Biochemist: The target is a RelE/ParE family toxin from a type II toxin-antitoxin system: MYEIIFYDTADGKCPVQDFLDSLDSKFLAKTLRTIDLLETNGPLLREPYSKPLENGIFELRTKHGSDINRVFYFFIIGQKIILTNGIIKKTNKTPKSAIDLAKKYKTDYEWRHRNEQL

The starting binder is a nanobody: QVQLVESGGGLVQAGASLRLSCAASGSLLSSSLNIMGWYRQAPGKQRELVAAITSPRGRTNYADSVKGRFTISRDRAKNMVYLQMNSLKPEDTAVYYCNFLGLSRFSLDDSWGQGTQVTVSS

In silico complex, binder last:
Amino acid sequence: MYEIIFYDTADGKCPVQDFLDSLDSKFLAKTLRTIDLLETNGPLLREPYSKPLENGIFELRTKHGSDINRVFYFFIIGQKIILTNGIIKKTNKTPKSAIDLAKKYKTDYEWRHRNEQL
Amino acid sequence: QVQLVESGGGLVQAGASLRLSCAASGSLLSSSLNIMGWYRQAPGKQRELVAAITSPRGRTNYADSVKGRFTISRDRAKNMVYLQMNSLKPEDTAVYYCNFLGLSRFSLDDSWGQGTQVTVSS
């Protein structure tokens, strides 16, 4: 089992929490079930639910009707998964801006926790 | 698992109001991210969402058929969720169910109450 952790910015904002709070109840319910699959399967989770991107960033996909949301995440030591940010796009293409934001958050997380990784 | 007990149903005349209550108990009540909601099922129909509220932010969502008439609210100190139903119509007649959906450390909790009957006569 992996522990799911929501990334917080240095000023105390939580982008994944804000994203999940923006979803209607049906989409949120499906997204919670997909996060449960990630928690259970960890690095074994595959398409259609998970896709590796770049720089150790992965995307978790939840489909509801014609909409797909994507939650970005990465792994850290100790069987932990950090969720960074989420988006909803109808296209198959993951926007570069969303991936770049996930990378920025991963770098920020790793820097601020550099003395806690053991 | 969260345990849910509904109350407040009954027989009323069209145009009346009712307030449904859902008492929640169990170890998962401290979960920071969850959805509680009210669903209803009329005879011969599928169960449908009526209203939902998220925690901790309290975002609400309503079926189009109840917007402006029904209000969902939550009292976190008492572990209660309420559905205020105003201007009731005969088509609101159904069994109303409380639902909890929350993610714990190692499992999804998708719990339902036993339901409470609401009957609206013309």
């Amino acid at each position: 089992m992996y522990e799911i952790i929501f990334y917080d910015t240095a000023d105390g904002k939580c982008p994944v929490q804000d994203f999940l709070d923006s979803l209607d109840s049906k989409f949120l319910a499906k997204t919670l079930r997909t996060i449960d699959l990630l928690e259970t399967n960890g690095p074994l989770l595959r398409e259609p639910y998970s896709k590796p991107l770049e720089n150790g960033i992965f995307e978790l996909r939840t489909k509801h009707g014609s909409d797909i949301n994507r939650v970005f995440y990465f792994f850290i030591i100790g069987q932990k998964i950090i969720l960074t940010n989420g988006i909803i796009k109808k296209t198959n293409k993951t926007p570069k801006s969303a991936i770049d934001l996930a990378k920025k958050y991963k770098t920020d997380y790793e820097w601020r926790h550099r003395n806690e990784q053991l | 698992q969260v345990q849910l007990v509904e109350s407040g149903g009954g027989l009323v005349q069209a145009g009346a109001s009712l307030r449904l209550s859902c008492a929640a108990s169990g170890s998962l009540l401290s979960s920071s991210l969850n959805i509680m909601g009210w669903y209803r099922q009329a005879p011969g129909k599928q169960r449908e969402l009526v209203a939902a509220i998220t925690s901790p932010r309290g975002r609400t969502n309503y079926a189009d058929s109840v917007k402006g008439r029904f209000t969902i609210s939550r009292d976190r100190a008492k572990n209660m969720v309420y559905l205020q139903m105003n201007s009731l119509k005969p088509e609101d007649t159904a069994v109303y169910y409380c639902n909890f959906l929350g993610l714990s450390r190692f499992s999804l909790d998708d719990s339902w109450g036993q339901g409470t009957q609401v009957t609206v006569s013309s």

How does it sit on the toxin?

Structural biologist: It has no reliably predicted placement. All structures and binding effects here come from computation, not from measurement in a laboratory. Residues are numbered sequentially along each chain, without antibody numbering, and each design is compared with the best so far, the parent sequence.

Biochemist: What does N61S/L108W do?

Structural biologist: It is disfavored by the calculation. The swaps shorten a polar side chain in CDR2 and add a bulky ring in CDR3. Neither version has a dependable pose, so contacts cannot explain the result.

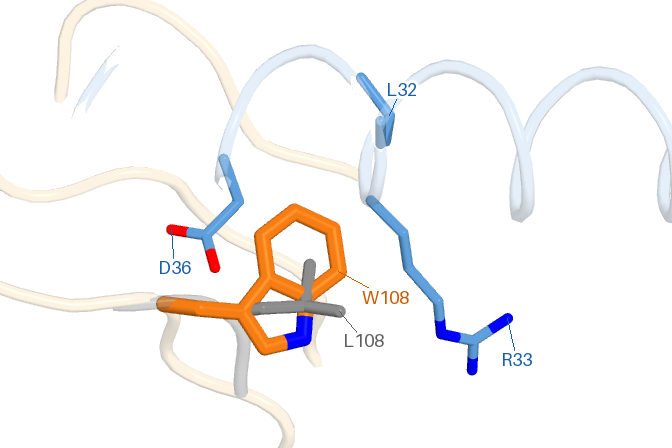
L108W near target L32, R33 and D36, with the old side chain gray, the new one orange and target residues blue. Dashes in these pictures mark polar contacts in a single prediction; the text counts only contacts that most of the models share.

Biochemist: And S104Y/L108V, both in CDR3?

Structural biologist: The calculation is about indifferent, so the parent sequence stays. With an added aromatic ring and a shorter aliphatic side chain, the placement remains uncertain.

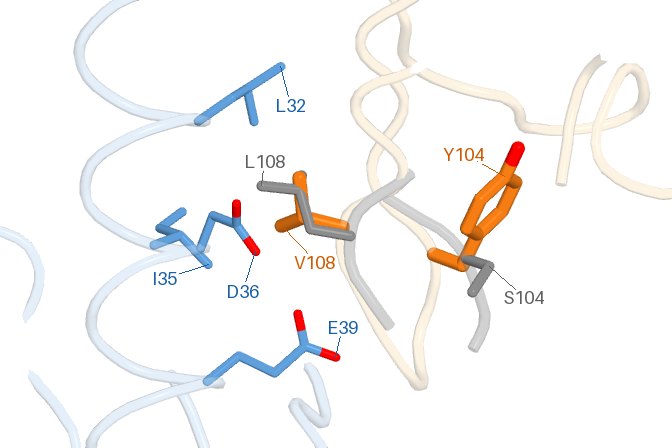
S104Y/L108V near target L32, I35, D36 and E39, with the old binder laid onto the new pose.

Biochemist: What about L33I/L108V?

Structural biologist: This pair is favored and becomes the parent sequence. A clear pose emerges: I33 in CDR1 rests against target Q17, L20, D21 and L28, while V108 meets target I35 and D36 and hydrogen-bonds through its backbone to E39. Beta-branched side chains may suit these helical surfaces, though neither swap is tested alone.

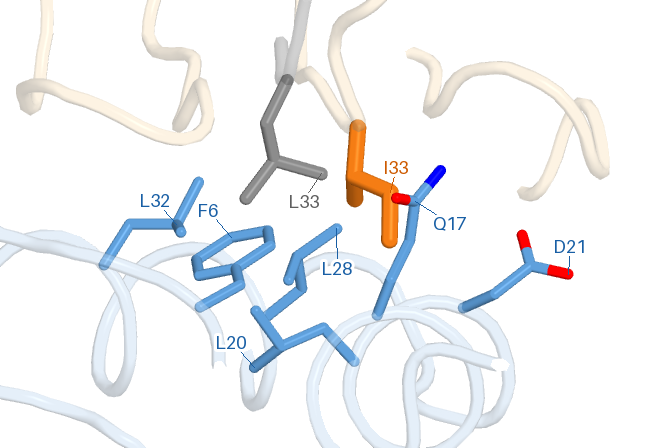
L33I among target F6, Q17, L20, D21, L28 and L32.

Biochemist: How does T54A/S104K/F106V fare?

Structural biologist: The calculation strongly disfavors it, and the pose becomes uncertain. In the parent, T54 in CDR2 touches target S25 and L28, S104 grazes target F6, and F106 lies against target E3 while pairing backbones with I4. Shrinking two packing residues could be the cost.

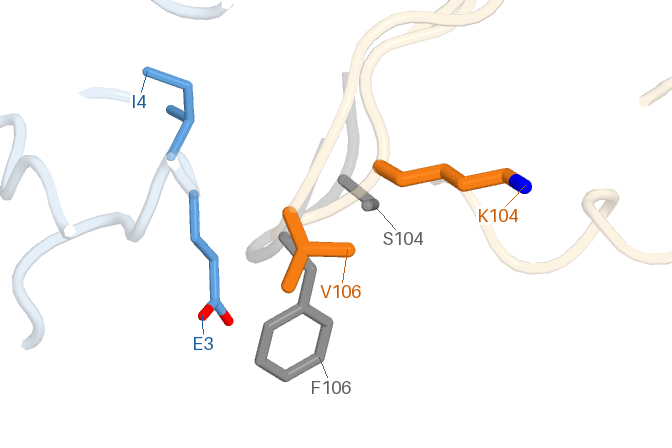
F106V and S104K beside target E3 and I4.

Biochemist: And N61Y/L101F/V108Y?

Structural biologist: It is strongly disfavored, with no clear placement. Binder N61 normally meets target K26, and L101 in CDR3 fits against target A29, L32 and R33, along the helix that V108 also touches. Aromatic rings may be too bulky there.

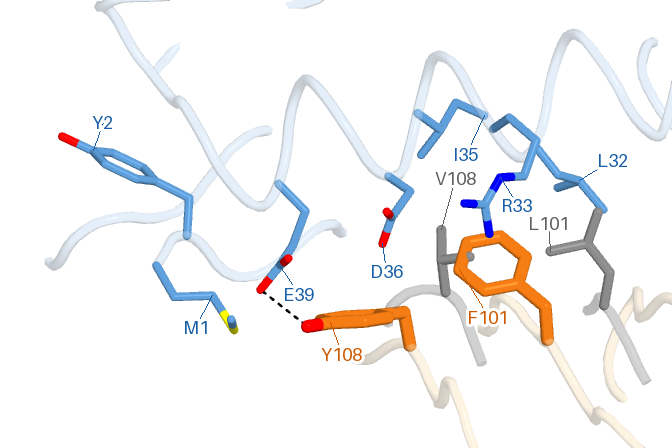
V108Y and L101F near target L32, R33, I35, D36 and E39.

Biochemist: What happens with L103G alone?

Structural biologist: The calculation disfavors it. L103 in CDR3 covers a hydrophobic patch of target F6, L32 and I35. Glycine removes that side chain and adds flexibility, plausibly explaining why the pose is no longer dependable.

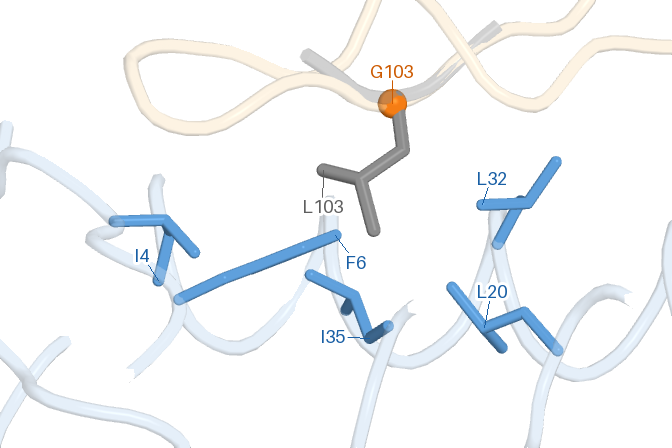
L103G among target I4, F6, L20, L32 and I35.

Biochemist: And I35A/S107L?

Structural biologist: That design is heavily disfavored and cannot be placed reliably. The parent's I35, in CDR1, contacts target L28, A29 and L32, and its S107, in CDR3, hydrogen-bonds to target E39. Alanine offers less surface and leucine lacks the hydroxyl, so either could matter.

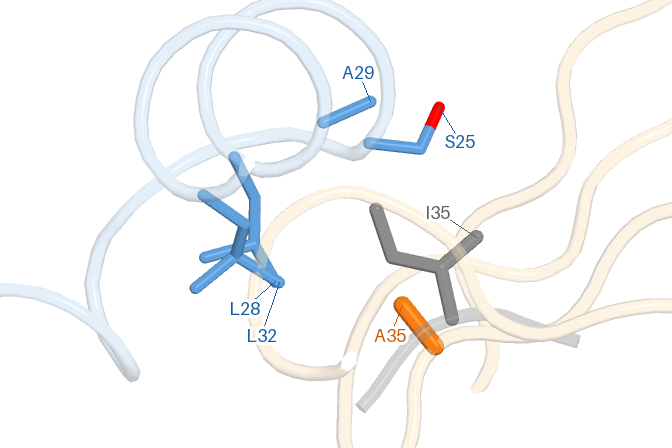
I35A near target S25, L28, A29 and L32, with the variant laid onto the earlier pose.

Biochemist: What does R105T do?

Structural biologist: It is favored by the calculation and carried forward. R105 in CDR3 forms a salt bridge with target D8, whereas threonine has no consistent partner. The contacts do not explain the gain.

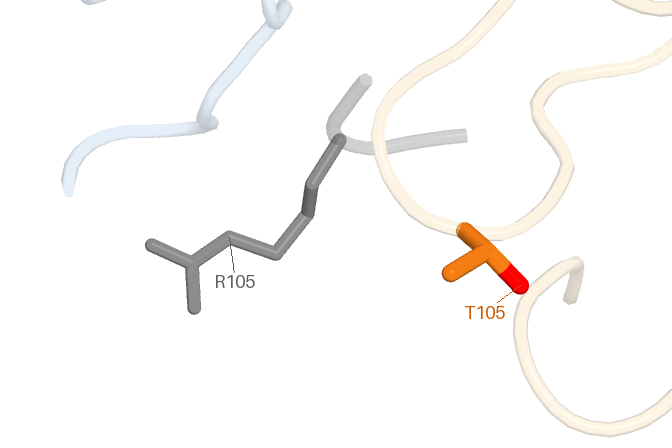
R105T, with the old binder laid onto the new pose.

Biochemist: How about L103Y/F106R/S107Y?

Structural biologist: The calculation favors it, and all three enter the parent sequence. Y103 keeps the contact with target F6, adds I4 and hydrogen-bonds to I4's backbone. R106 gives up target I5 but preserves the backbone pairing and gains a salt bridge to E3. Y107 only brushes target E39, losing serine's hydrogen bond. The new polar bonds along the target strand may outweigh those losses.

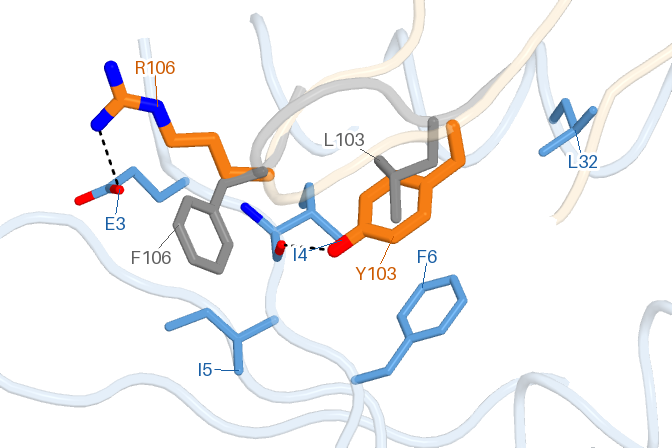
F106R and L103Y beside target E3, I4, I5, F6 and L32.

Biochemist: And S32D/N61L?

Structural biologist: It is strongly disfavored, leaving the pose unresolved. S32 in CDR1 hydrogen-bonds to target Q17 in the parent, and N61 touches target K26. Aspartate may sit poorly by a helix carrying target D21, or leucine may suit the lysine less well.

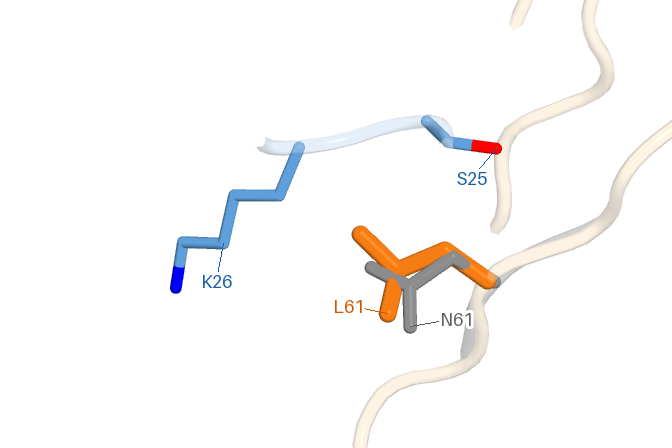
N61L beside target S25 and K26.

Biochemist: What about S32G/T105V/R106T?

Structural biologist: The calculation disfavors it by a wide margin and finds no trustworthy pose. T105 only skims target I4, so likelier causes are losing S32's hydroxyl for target Q17 or R106's charge for target E3.

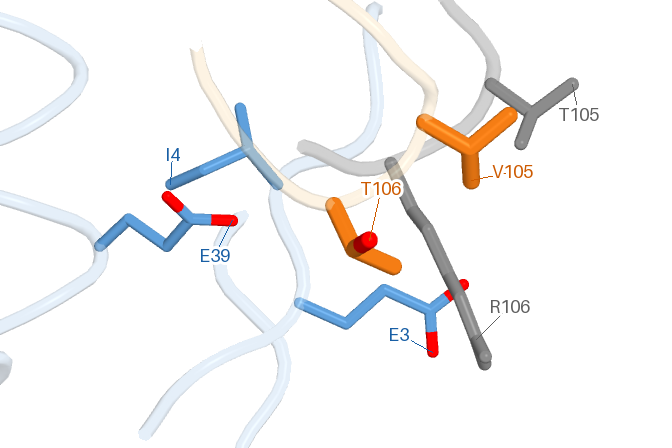
R106T and T105V near target E3, I4 and E39.

Biochemist: And I35V/R59K?

Structural biologist: This design is favored and becomes the parent sequence. In CDR2, R59 hydrogen-bonds to the backbone of target D21, while K59 reaches that of S22 too. Binder V35 keeps target A29 but loses L28. Target Q17 also trades packing with I33 for a bond to S32's backbone. Lysine may suit the carbonyls at this helix end, though its effect is not isolated.

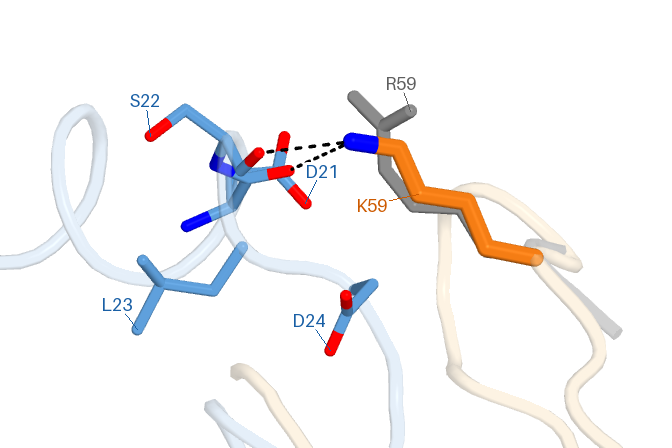
R59K beside target D21, S22, L23 and D24.

Biochemist: How does S32V/R57G/S104N fare?

Structural biologist: It is strongly disfavored by the calculation, with no settled placement. Valine lacks S32's hydroxyl for target Q17, and glycine removes the CDR2 side chain lying against target D21. S104 has no lasting contact to lose. This design cannot separate the effects.

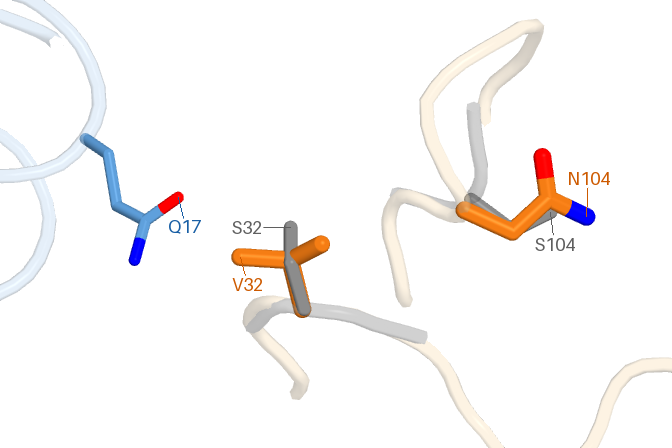
S32V and S104N, with target Q17.

Biochemist: And S32V/P56A?

Structural biologist: Again the calculation strongly disfavors it, and the pose is uncertain. Besides changing target Q17's partner, it removes a proline that rests on target D21 and may stiffen CDR2.

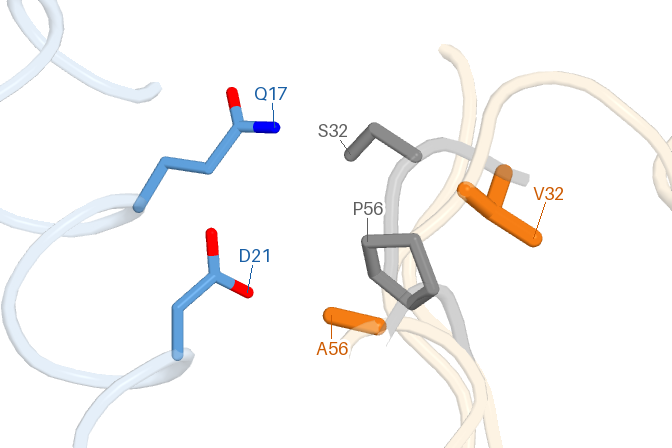
S32V/P56A near target Q17 and D21.

Biochemist: What does P56V/Y103D/V108T do?

Structural biologist: It is heavily disfavored and lacks a reliable pose. Along with replacing that proline, it puts a charge where Y103 covers target I4 and F6, and a hydroxyl where V108 meets target I35. Polar groups are probably costly to bury against those hydrophobic residues.

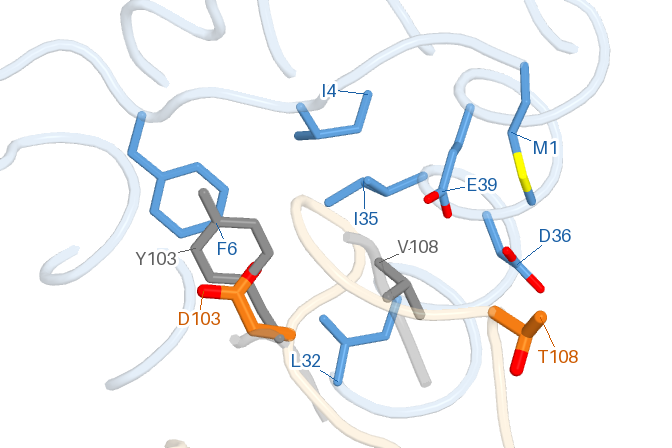
Y103D and V108T near target I4, F6, I35 and D36, with the variant laid onto the earlier pose.

Biochemist: And S32P/T54S/Y103L?

Structural biologist: The calculation strongly disfavors it, although a pose persists. P32 loses the hydrogen bonds to target Q17, S54 keeps target S25 but loses L28, and L103 touches target F6 and L32 without bonding to I4. K59 also releases target D21. New contacts from binder I33 to Q17, and from V35 and A52 to S25, apparently do not compensate.

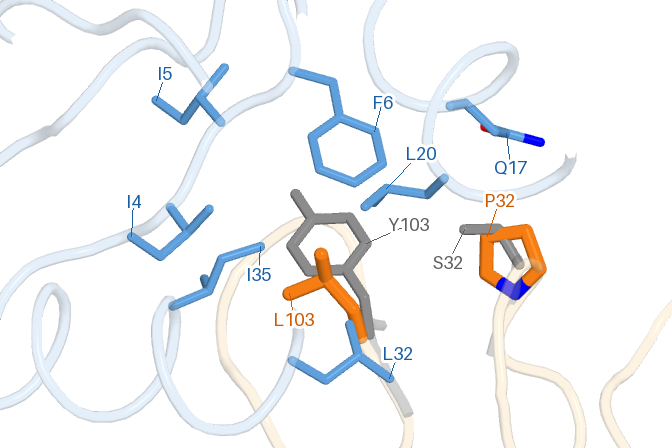
Y103L and S32P with target I4, F6, Q17 and L32.

Biochemist: What about A52L/G58D/T105R?

Structural biologist: It is favored, and all three carry forward. In CDR2, A52 hardly reaches target S25, whereas leucine lies against S25 and K26, perhaps filling spare room. Position 58 has no stable contact before or after, and the restored R105 has none either. Elsewhere, K59 gains a bond to target L23's backbone, and R106 touches target I5.

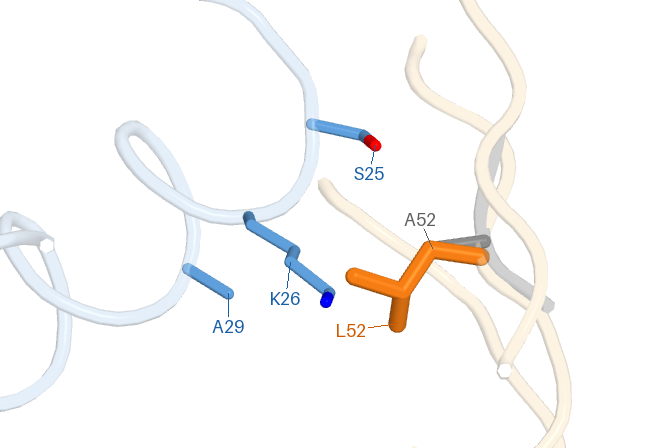
A52L beside target S25, K26 and A29.

Biochemist: And S32V/S104N?

Structural biologist: The calculation favors this pair, so both are kept. V32 retains the backbone bond to target Q17 without serine's side-chain bond, and position 104 still has no steady partner. R106 loses target I5 but is no longer near the like-charged target K80, which may help. The swapped residues' own contacts do not explain the gain.

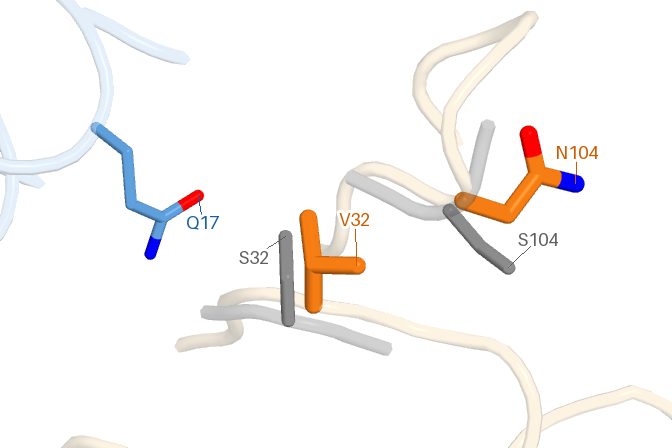
S32V and S104N, with target Q17.

Biochemist: Which design comes out best overall?

Structural biologist: That one, which is strongly favored over the start and has a confidently predicted interface: QVQLVESGGGLVQAGASLRLSCAASGSLLSSVINVMGWYRQAPGKQRELVALITSPRDKTNYADSVKGRFTISRDRAKNMVYLQMNSLKPEDTAVYYCNFLGYNRRYVDDSWGQGTQVTVSS

It carries S32V/L33I/I35V/A52L/G58D/R59K/L103Y/S104N/F106R/S107Y/L108V.

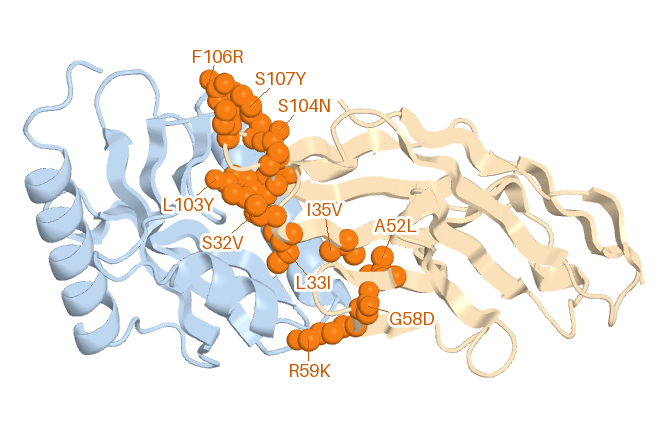
The final complex, with the target pale blue, the binder pale orange and side chains that differ from the start as orange spheres.

Biochemist: So what does this target want from a binder?

Structural biologist: Along its helices, the predictions favor mostly aliphatic side chains of moderate size. Binder I33, V35, L101 and V108 cover target L20, L28, A29, L32 and I35, while binder L52, T54 and N61 gather around target S25 and K26. On the target strand, they favor tyrosine at binder 103 over I4 and F6, and arginine at 106, which pairs backbones with I4 and charges with E3.

Polar partners complete the modelled interface. Binder R57 forms a salt bridge with target D21, K59 bonds to the target backbone from D21 to L23, and binder Y39, N99 and D110, never varied, engage target R33. Position 32 can hold target Q17 through its backbone alone. Because S32V/S104N is favored without R57G, keeping R57 looks wise, although the parent sequences differ.

The predictions argue against glycine at binder 103. More tentatively, since these swaps come in groups, they discourage aspartate at 32 or 103, alanine at 35, trimming T54 or residue 106, replacing P56 or N61, and aromatic bulk at 101 or 108.